The target is nucleoside 2-deoxyribosyltransferase from Aggregatilinea lenta.

Target sequence: MRNDFIVYLAGPISGCSYDGCTDWREYVMRALPDGITGLSPMRSKQYLIGETTVADQYDAKVLSTQRGIFARDSWDCRRCDAILVNLLGAEKVSIGTVMEIAWAHAFNKPVVLVMEEEDNLHEHSMLREA

Starting binder: QHSKTFDIDLELDEDDDDEKESSSSSSGTKSSSSYDEGIRSFKKFVEEYKDLIRSIFRSLKDAADSDDSDDLTIFKFIIKIKN

Co-folded model of the target and the binder:
Amino acid sequence: MRNDFIVYLAGPISGCSYDGCTDWREYVMRALPDGITGLSPMRSKQYLIGETTVADQYDAKVLSTQRGIFARDSWDCRRCDAILVNLLGAEKVSIGTVMEIAWAHAFNKPVVLVMEEEDNLHEHSMLREA
Amino acid sequence: QHSKTFDIDLELDEDDDDEKESSSSSSGTKSSSSYDEGIRSFKKFVEEYKDLIRSIFRSLKDAADSDDSDDLTIFKFIIKIKN
Repeated sequence: MRNDFIVYLAGPISGCSYDGCTDWREYVMRALPDGITGLSPMRSKQYLIGETTVADQYDAKVLSTQRGIFARDSWDCRRCDAILVNLLGAEKVSIGTVMEIAWAHAFNKPVVLVMEEEDNLHEHSMLREA
Repeated sequence: QHSKTFDIDLELDEDDDDEKESSSSSSGTKSSSSYDEGIRSFKKFVEEYKDLIRSIFRSLKDAADSDDSDDLTIFKFIIKIKN
């Protein structure tokens, strides 16, 4: 039943391997306490297993077309109760992640943002304010 | 409706050997991708700070359950990782 508190797991996907974008999300999902569930944008995308570099889109997969990604990610951000954003290792914040942060702000979602101390925020101080 | 921001500065034990001695082999292959380094750092963050992560999200859940909608406070946590 959907009694759980839902945490959307925002962070890099395109340009990462399948393992690289799923492993850290699974670490979070395993760490969350009972009653709190992580929601991964990689769910139901096992057809990407083995990809060494996940592309921006896959036209033959409805969940991985640009329209499919946009529709599901925006709905996930709307229905979740909080958003975790992983910016570690990101020299620049991807457009998808910027949109997810904007959606968090527009939908009044609590945000947990994780970044390196030195780099990410000085490029995009607006992210800290959002 | 208000927002309240918490700034949390953390360190990871990237180089502290706590007697796990496996260093005598194949140490020359360091990851060069910033995404690979970030992924490793994030997983280590989750392992080392599991209780903090659970506490943060449990607090967010408790706030939502206790009718924080009347308060309308939006919590933001900014976690800065020093490598």

All structures and outcomes here are model predictions, and none has been tested by experiment.

## Mutant 1

Problem: Binder loop residue S27 has no steady target contact. Does S27E favour binding or disfavour it?

Solution: Neither, the model suggests. Glutamate finds no lasting partner either, so the starting binder stays.

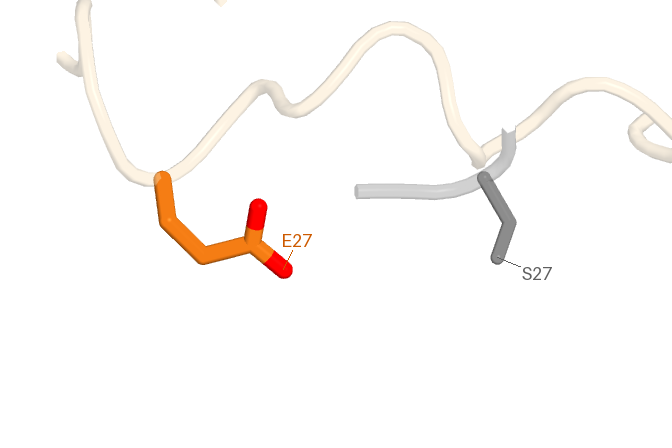
S27E, with the old binder overlaid on the new pose and no target residue near enough to draw; close-ups show old side chains gray, new ones orange and target residues blue. Each close-up shows one of several predicted models, with close polar atoms joined by dashes; some don't hold up in repeat predictions, and the text doesn't count them.

## Mutant 2

Problem: In the binder's helix, V46 touches target Y27, K50 touches A31, and K61 meets F5, G35 and I36. Does V46I+K50L+K61E retain less affinity than the starting binder?

Solution: Yes, far less is predicted. No reliable pose emerges, and the three mutations cannot be judged separately.

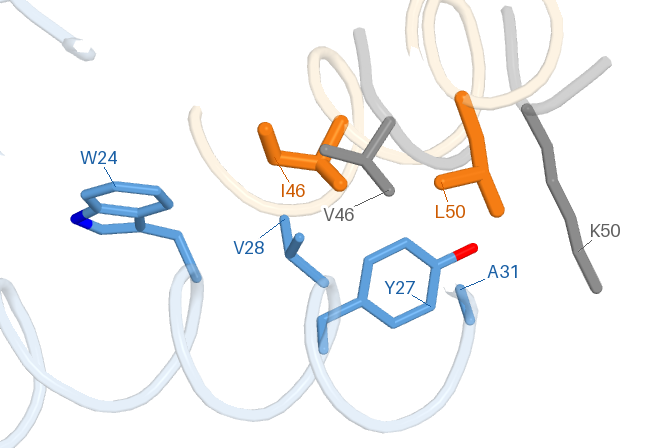
V46I and K50L with target W24, Y27, V28 and A31.

## Mutant 3

Problem: Binder strand residue F75 shares a backbone hydrogen bond with target V111. Does F75L improve binding?

Solution: No, predicted binding stays about the same. Leucine keeps the bond, which probably needs no particular side chain, although binder Y35 loses target P12. The mutation is not kept.

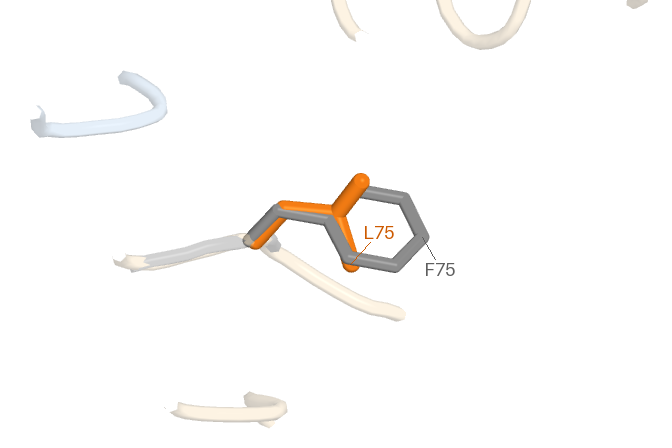
F75L, with no target residue near enough to draw.

## Mutant 4

Problem: Along that strand, I74 touches target N108, and K80 touches E117 near the like-charged R128. Binder I81 meets target L88 and V114 and makes backbone bonds to M115 and E117. What happens with I74T+K80Y+I81H?

Solution: Predicted binding gets much weaker, and the model cannot place the binder with confidence. Replacing two isoleucines with more polar residues may spoil hydrophobic packing, but no mutation is isolated.

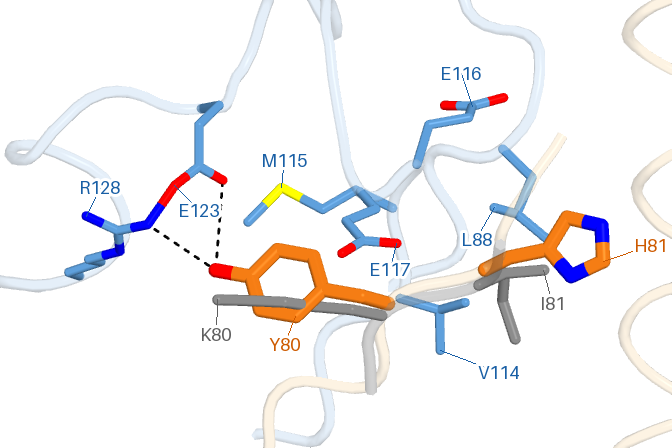
I81H and K80Y with target L88, V114, M115, E116, E117, E123 and R128.

## Mutant 5

Problem: On the helix, F45 touches target V114, R58 touches P33, and L60 meets F5 and P110. Is F45W+R58L+L60Y positive, negative or null for affinity?

Solution: Strongly negative, by prediction. All three positions keep their partners, and L58 adds target I36. Binder Y35 shifts toward target G20 and C21, while binder S34 and I39 lose contacts. The larger rings might crowd the interface, but the contacts do not explain so large a drop.

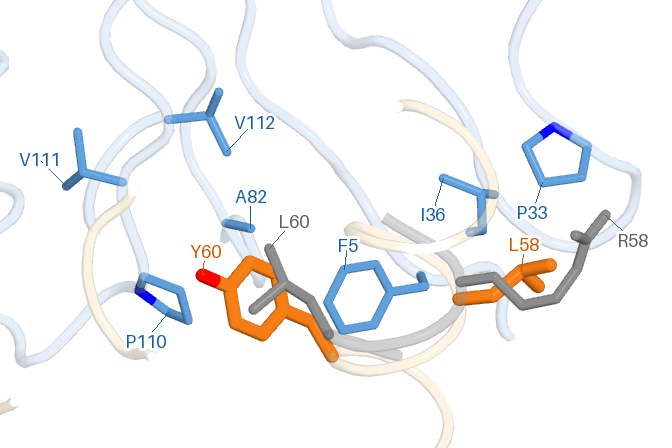
L60Y and R58L with target F5, P33, I36, A82, P110, V111 and V112.

## Mutant 6

Problem: Binder strand residue K76 touches target A130 and hydrogen-bonds to the backbone of E129 and A130. Does K76N favour binding or disfavour it?

Solution: It is predicted to favour it. N76 bonds to the backbone of target V111, which binder F75 releases, and binder I74 gains target P110. A short amide seems to suit the edge of the target's strand better than a long lysine. This becomes the best design so far.

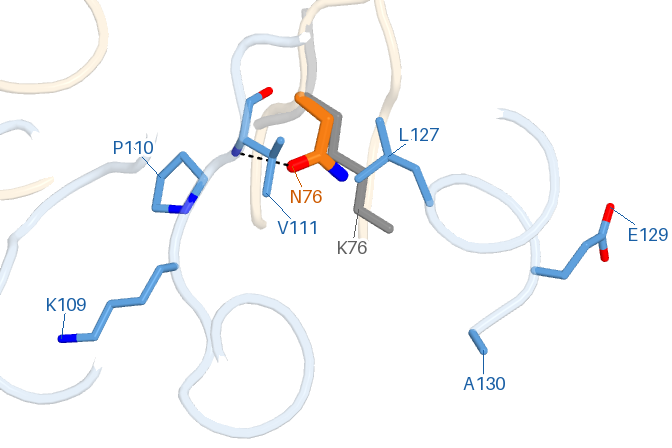
K76N with target K109, P110, V111, L127, E129 and A130.

## Mutant 7

Problem: Binder strand residue I78 rests against target M115, H124 and L127. Does I78T retain less affinity than the best design so far?

Solution: Yes, the model expects much less. T78 only grazes target L113. Elsewhere, binder D7 loses its salt bridge to target R128, and binder K43 leaves W24. Threonine is probably too small and polar to cover this largely hydrophobic patch.

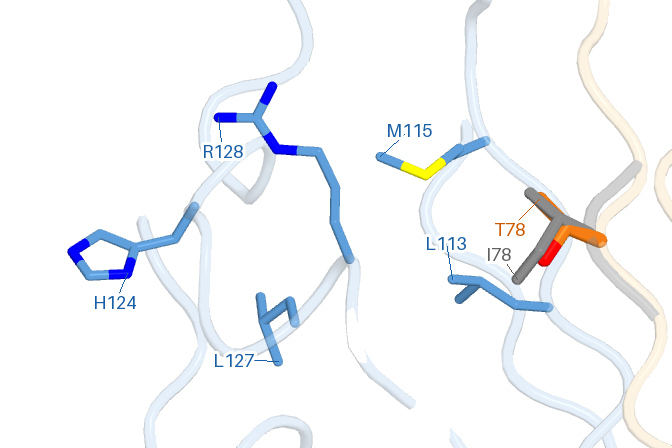
I78T with target L113, M115, H124, L127 and R128.

## Mutant 8

Problem: Binder F45 touches target V114, K61 meets F5 and I36, and I74 meets N108 and P110. Does F45V+K61E+I74L improve binding?

Solution: No, it is predicted to bind far worse, with no dependable pose. K61E also appears in mutant 2, which makes the charge reversal a suspect, but it is never tested alone.

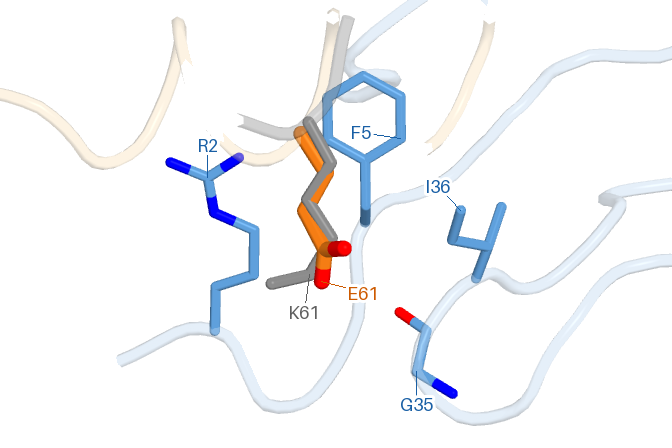
K61E with target R2, F5, G35 and I36.

## Mutant 9

Problem: On the helix, F42 sits among target W24, V28, N86, L88 and V114, and F57 among V7, L32, I36, L84 and V112. Binder R54 touches target P33 and bonds to the backbone of A31. What happens with F42Y+R54A+F57R?

Solution: Predicted binding falls sharply, and no trustworthy pose is found. Burying arginine in a hydrophobic pocket is a plausible cause, though the other mutations may contribute.

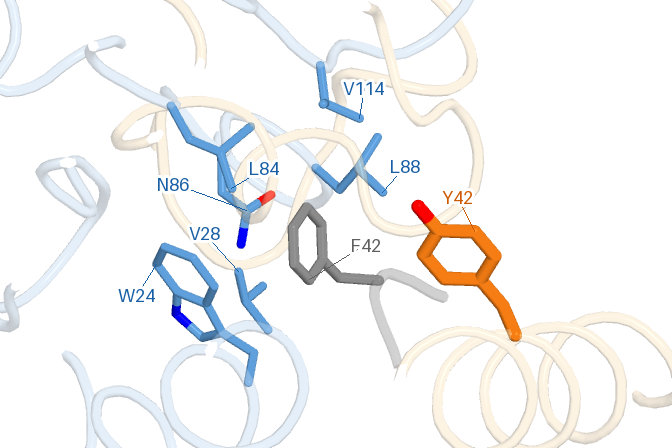
F42Y, overlaid on the earlier design's pose, with target W24, V28, L84, N86, L88 and V114.

## Mutant 10

Problem: Binder helix residues I39 and K61 touch target G20 and the F5/I36 pair, respectively, while strand residue K80 touches E117. Is I39Q+K61R+K80R positive, negative or null for affinity?

Solution: Positive, the model predicts. Q39 hydrogen-bonds to target N86 and the backbone of L88, R61 keeps its partners, and R80 adds a salt bridge to E123. Binder Y35 gains backbone partners in target G20 and C21, while binder D7, K43 and A64 each lose a contact. The new polar pairings may explain the gain, but credit belongs to the set. All three join K76N in the best design so far.

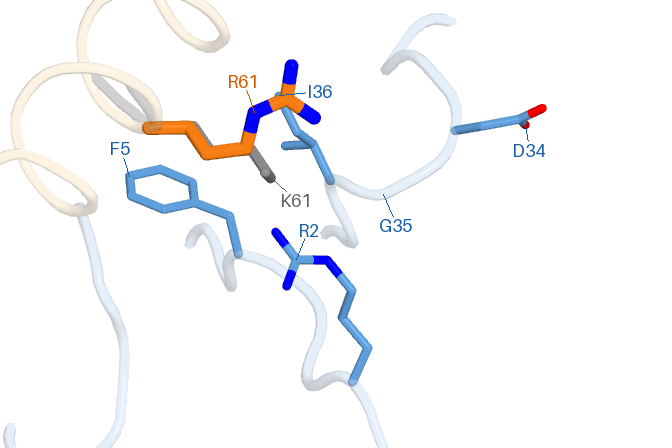
K61R with target R2, F5, D34, G35 and I36.

## Mutant 11

Problem: On the helix, F42 fills the pocket by target W24 and V28, I53 grazes L32, and L60 meets F5 and P110. Does F42M+I53F+L60I favour binding or disfavour it?

Solution: It is predicted to disfavour it. M42 trades target V28 for L84, F53 reaches V28, L32 and L84, and I60 keeps its partners. Binder Y35 moves from target G20 and C21 to P12 and A90. Losing the ring at 42 may matter, but that change is not isolated.

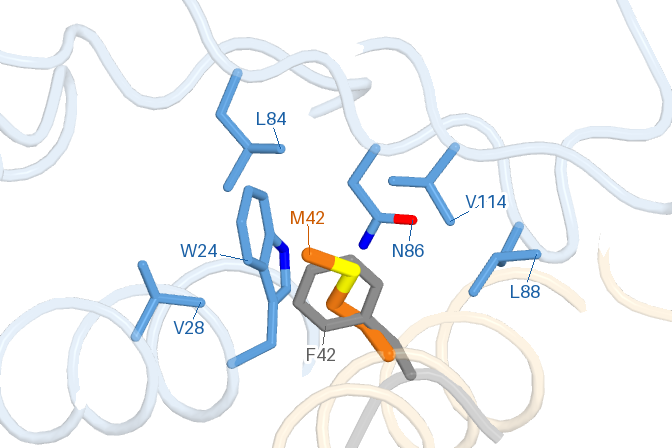
F42M with target W24, V28, L84, N86, L88 and V114.

## Mutant 12

Problem: Binder strand residue F77 touches target V112 and makes backbone bonds to V111 and L113. Does F77Y retain less affinity than the best design so far?

Solution: Yes, less is predicted. Y77 keeps those contacts, but binder F45 leaves target V114, binder R80 loses its bridge to E123, and binder D7 nears the like-charged E117. The added hydroxyl may disturb the surrounding fit.

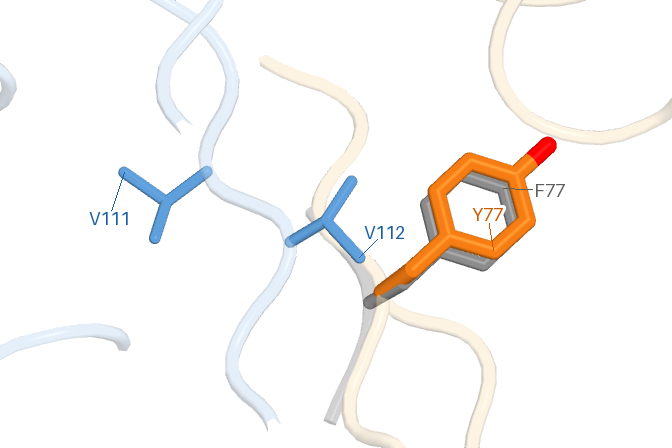
F77Y with target V111 and V112.

## Mutant 13

Problem: Binder F42 contacts target W24, V28, N86, L88 and V114. Does F42Y alone improve binding?

Solution: No, predicted binding is worse, although Y42 keeps the same neighbours and binder D65 gains a salt bridge to target R2. The contacts show no cause, but burying a hydroxyl in this mostly nonpolar pocket could be costly. The drop is smaller than in mutant 9, suggesting that R54A, F57R or both added harm there.

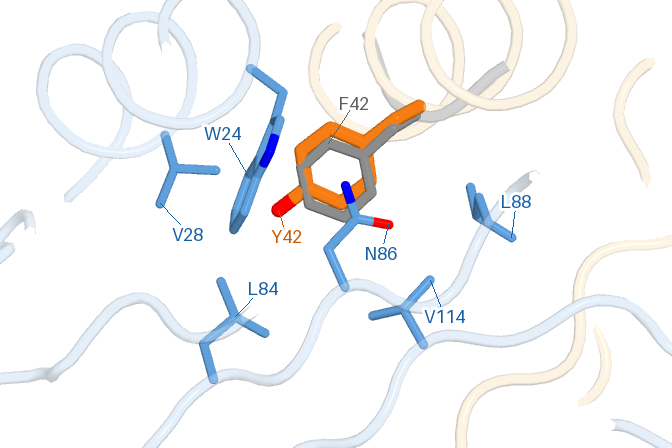
F42Y with target W24, V28, L84, N86, L88 and V114.

## Mutant 14

Problem: Binder loop residue S32 makes no lasting contact with the target. What happens with S32K?

Solution: Predicted binding is roughly unchanged. Lysine also stays unpaired, probably facing solvent, and is not kept.

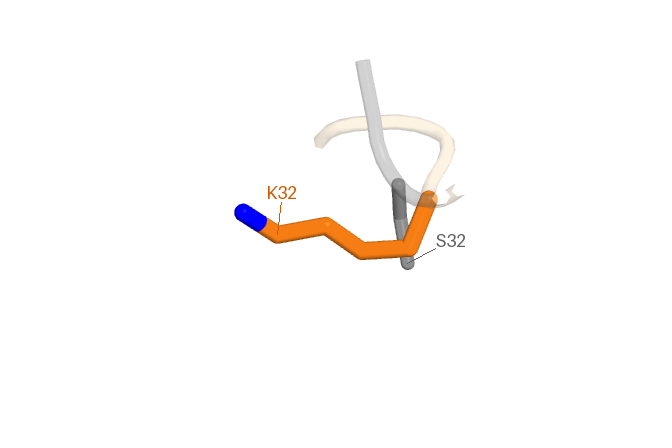
S32K, with no target residue near enough to draw.

## Mutant 15

Problem: Binder helix residue A64 only brushes target F5. Is A64L positive, negative or null for affinity?

Solution: Null, most likely, in the model. Leucine reaches target F5 and D81, but a nonpolar contact beside an aspartate may be worth little. A64 stays.

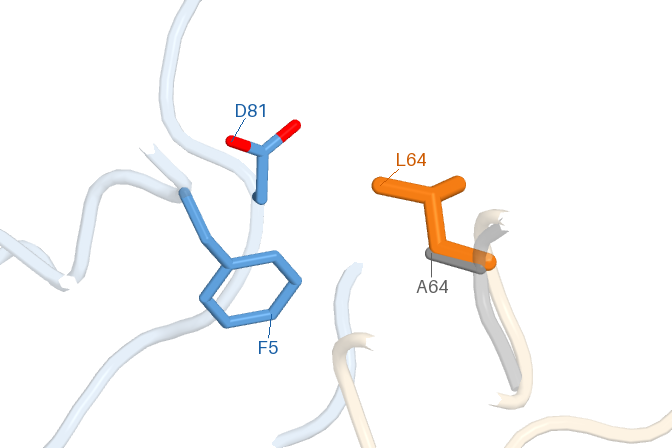
A64L with target F5 and D81.

## Mutant 16

Problem: Binder helix residue I53 lightly touches target L32. Does I53F alone favour binding or disfavour it?

Solution: Neither, according to the prediction. F53 meets target V28, L32 and L84, but binder E47 loses its packing against target Y27, and binder I81 leaves V114. Gains and losses may cancel, so I53 stays. This also points toward F42M or L60I as the trouble in mutant 11.

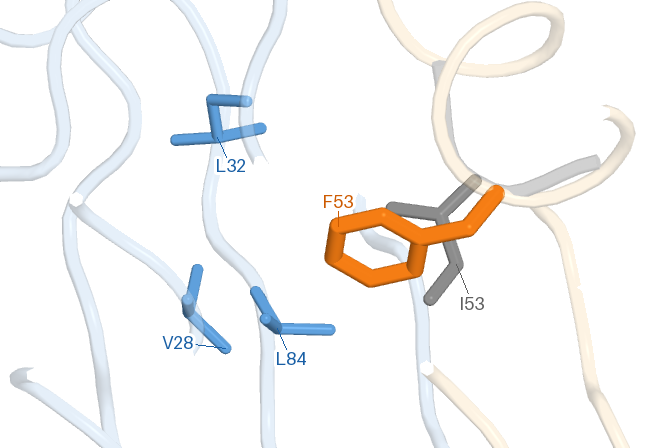
I53F with target V28, L32 and L84.

## Mutant 17

Problem: Binder helix residue I56 just reaches target V112. Does I56Q retain less affinity than the best design so far?

Solution: Yes, far less is predicted. Q56 has no steady target partner. Binder I74 loses target N108 and P110, and binder T73 and F75 replace N76 in bonding to target V111. Isoleucine may support the binder's own core and hold its strand in place, which polar glutamine would do poorly.

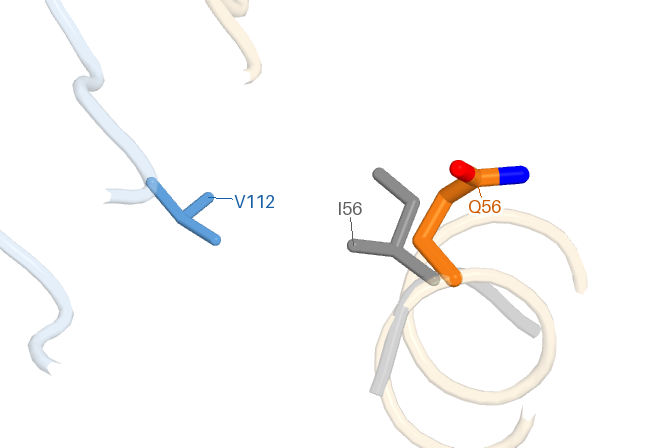
I56Q with target V112.

## Mutant 18

Problem: Binder K43 touches target Y27 and D23, forming a salt bridge with the latter, and I53 grazes L32. Binder strand residue I79 touches target V114 and makes backbone bonds to L113 and M115. Does K43N+I53F+I79V improve binding?

Solution: No, predicted binding stays about the same. N43 gives up the bridge and touches target W24 and Y27, V79 keeps its partners, and F53 brings the gains and losses seen in mutant 16. The bridge appears dispensable in this combination. None of these mutations is kept.

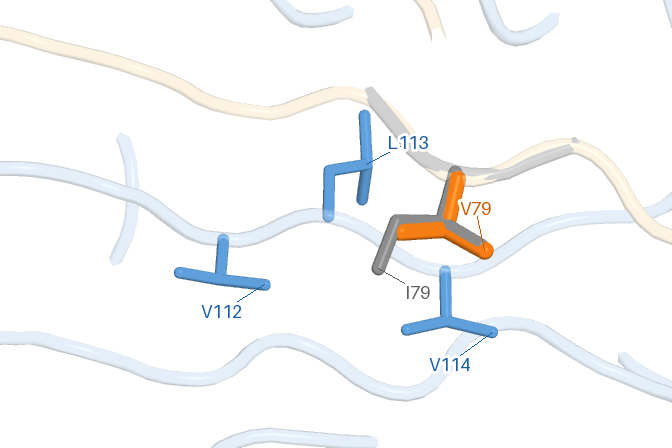
I79V with target V112, L113 and V114.

## The best design

Mutant 10 is the best overall. It carries I39Q+K61R+K76N+K80R and is predicted to bind better than the start, with a confidently modelled interface.

Final binder: QHSKTFDIDLELDEDDDDEKESSSSSSGTKSSSSYDEGQRSFKKFVEEYKDLIRSIFRSLRDAADSDDSDDLTIFNFIIRIKN

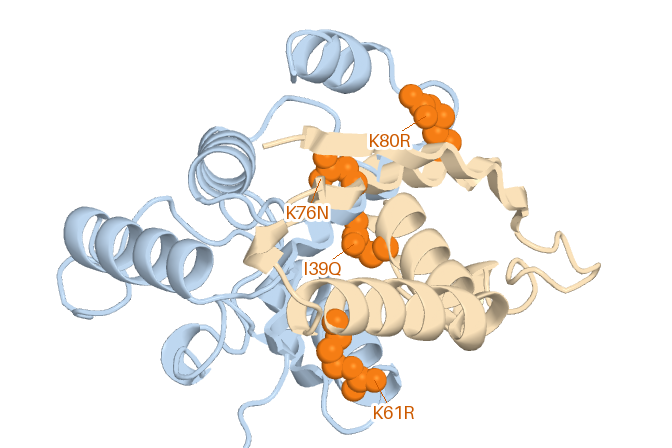
The final complex, with the target pale blue, the binder pale orange and side chains that differ from the start as orange spheres.

## What the target wants

The predictions favour a hydrophobic helix face alongside a strand that pairs with target V111 to E117. On the binder's helix, F42 fills the pocket by target W24, L88 and V114, and F57 covers V7, L32, I36, L84 and V112. Binder I56 also matters, probably as structural support. On the strand, the backbones of F77, I79 and I81 make the pairing, while I78 covers target M115. Phenylalanine is preferred to tyrosine at 42 and 77, and isoleucine to the polar residues tried at 56 and 78.

Around this core, the model favours polar side chains with specific partners. Binder N76 bonds to the backbone of target V111. Binder Q39, which reaches target N86 and L88, and R80, which reaches E123, are supported only as a set with R61.

The predictions argue against making the hydrophobic core more polar, and more tentatively against glutamate at 61 or arginine at 57. Extra bulk at binder positions 53 and 64, or charge at loop positions 27 and 32, brings no predicted gain.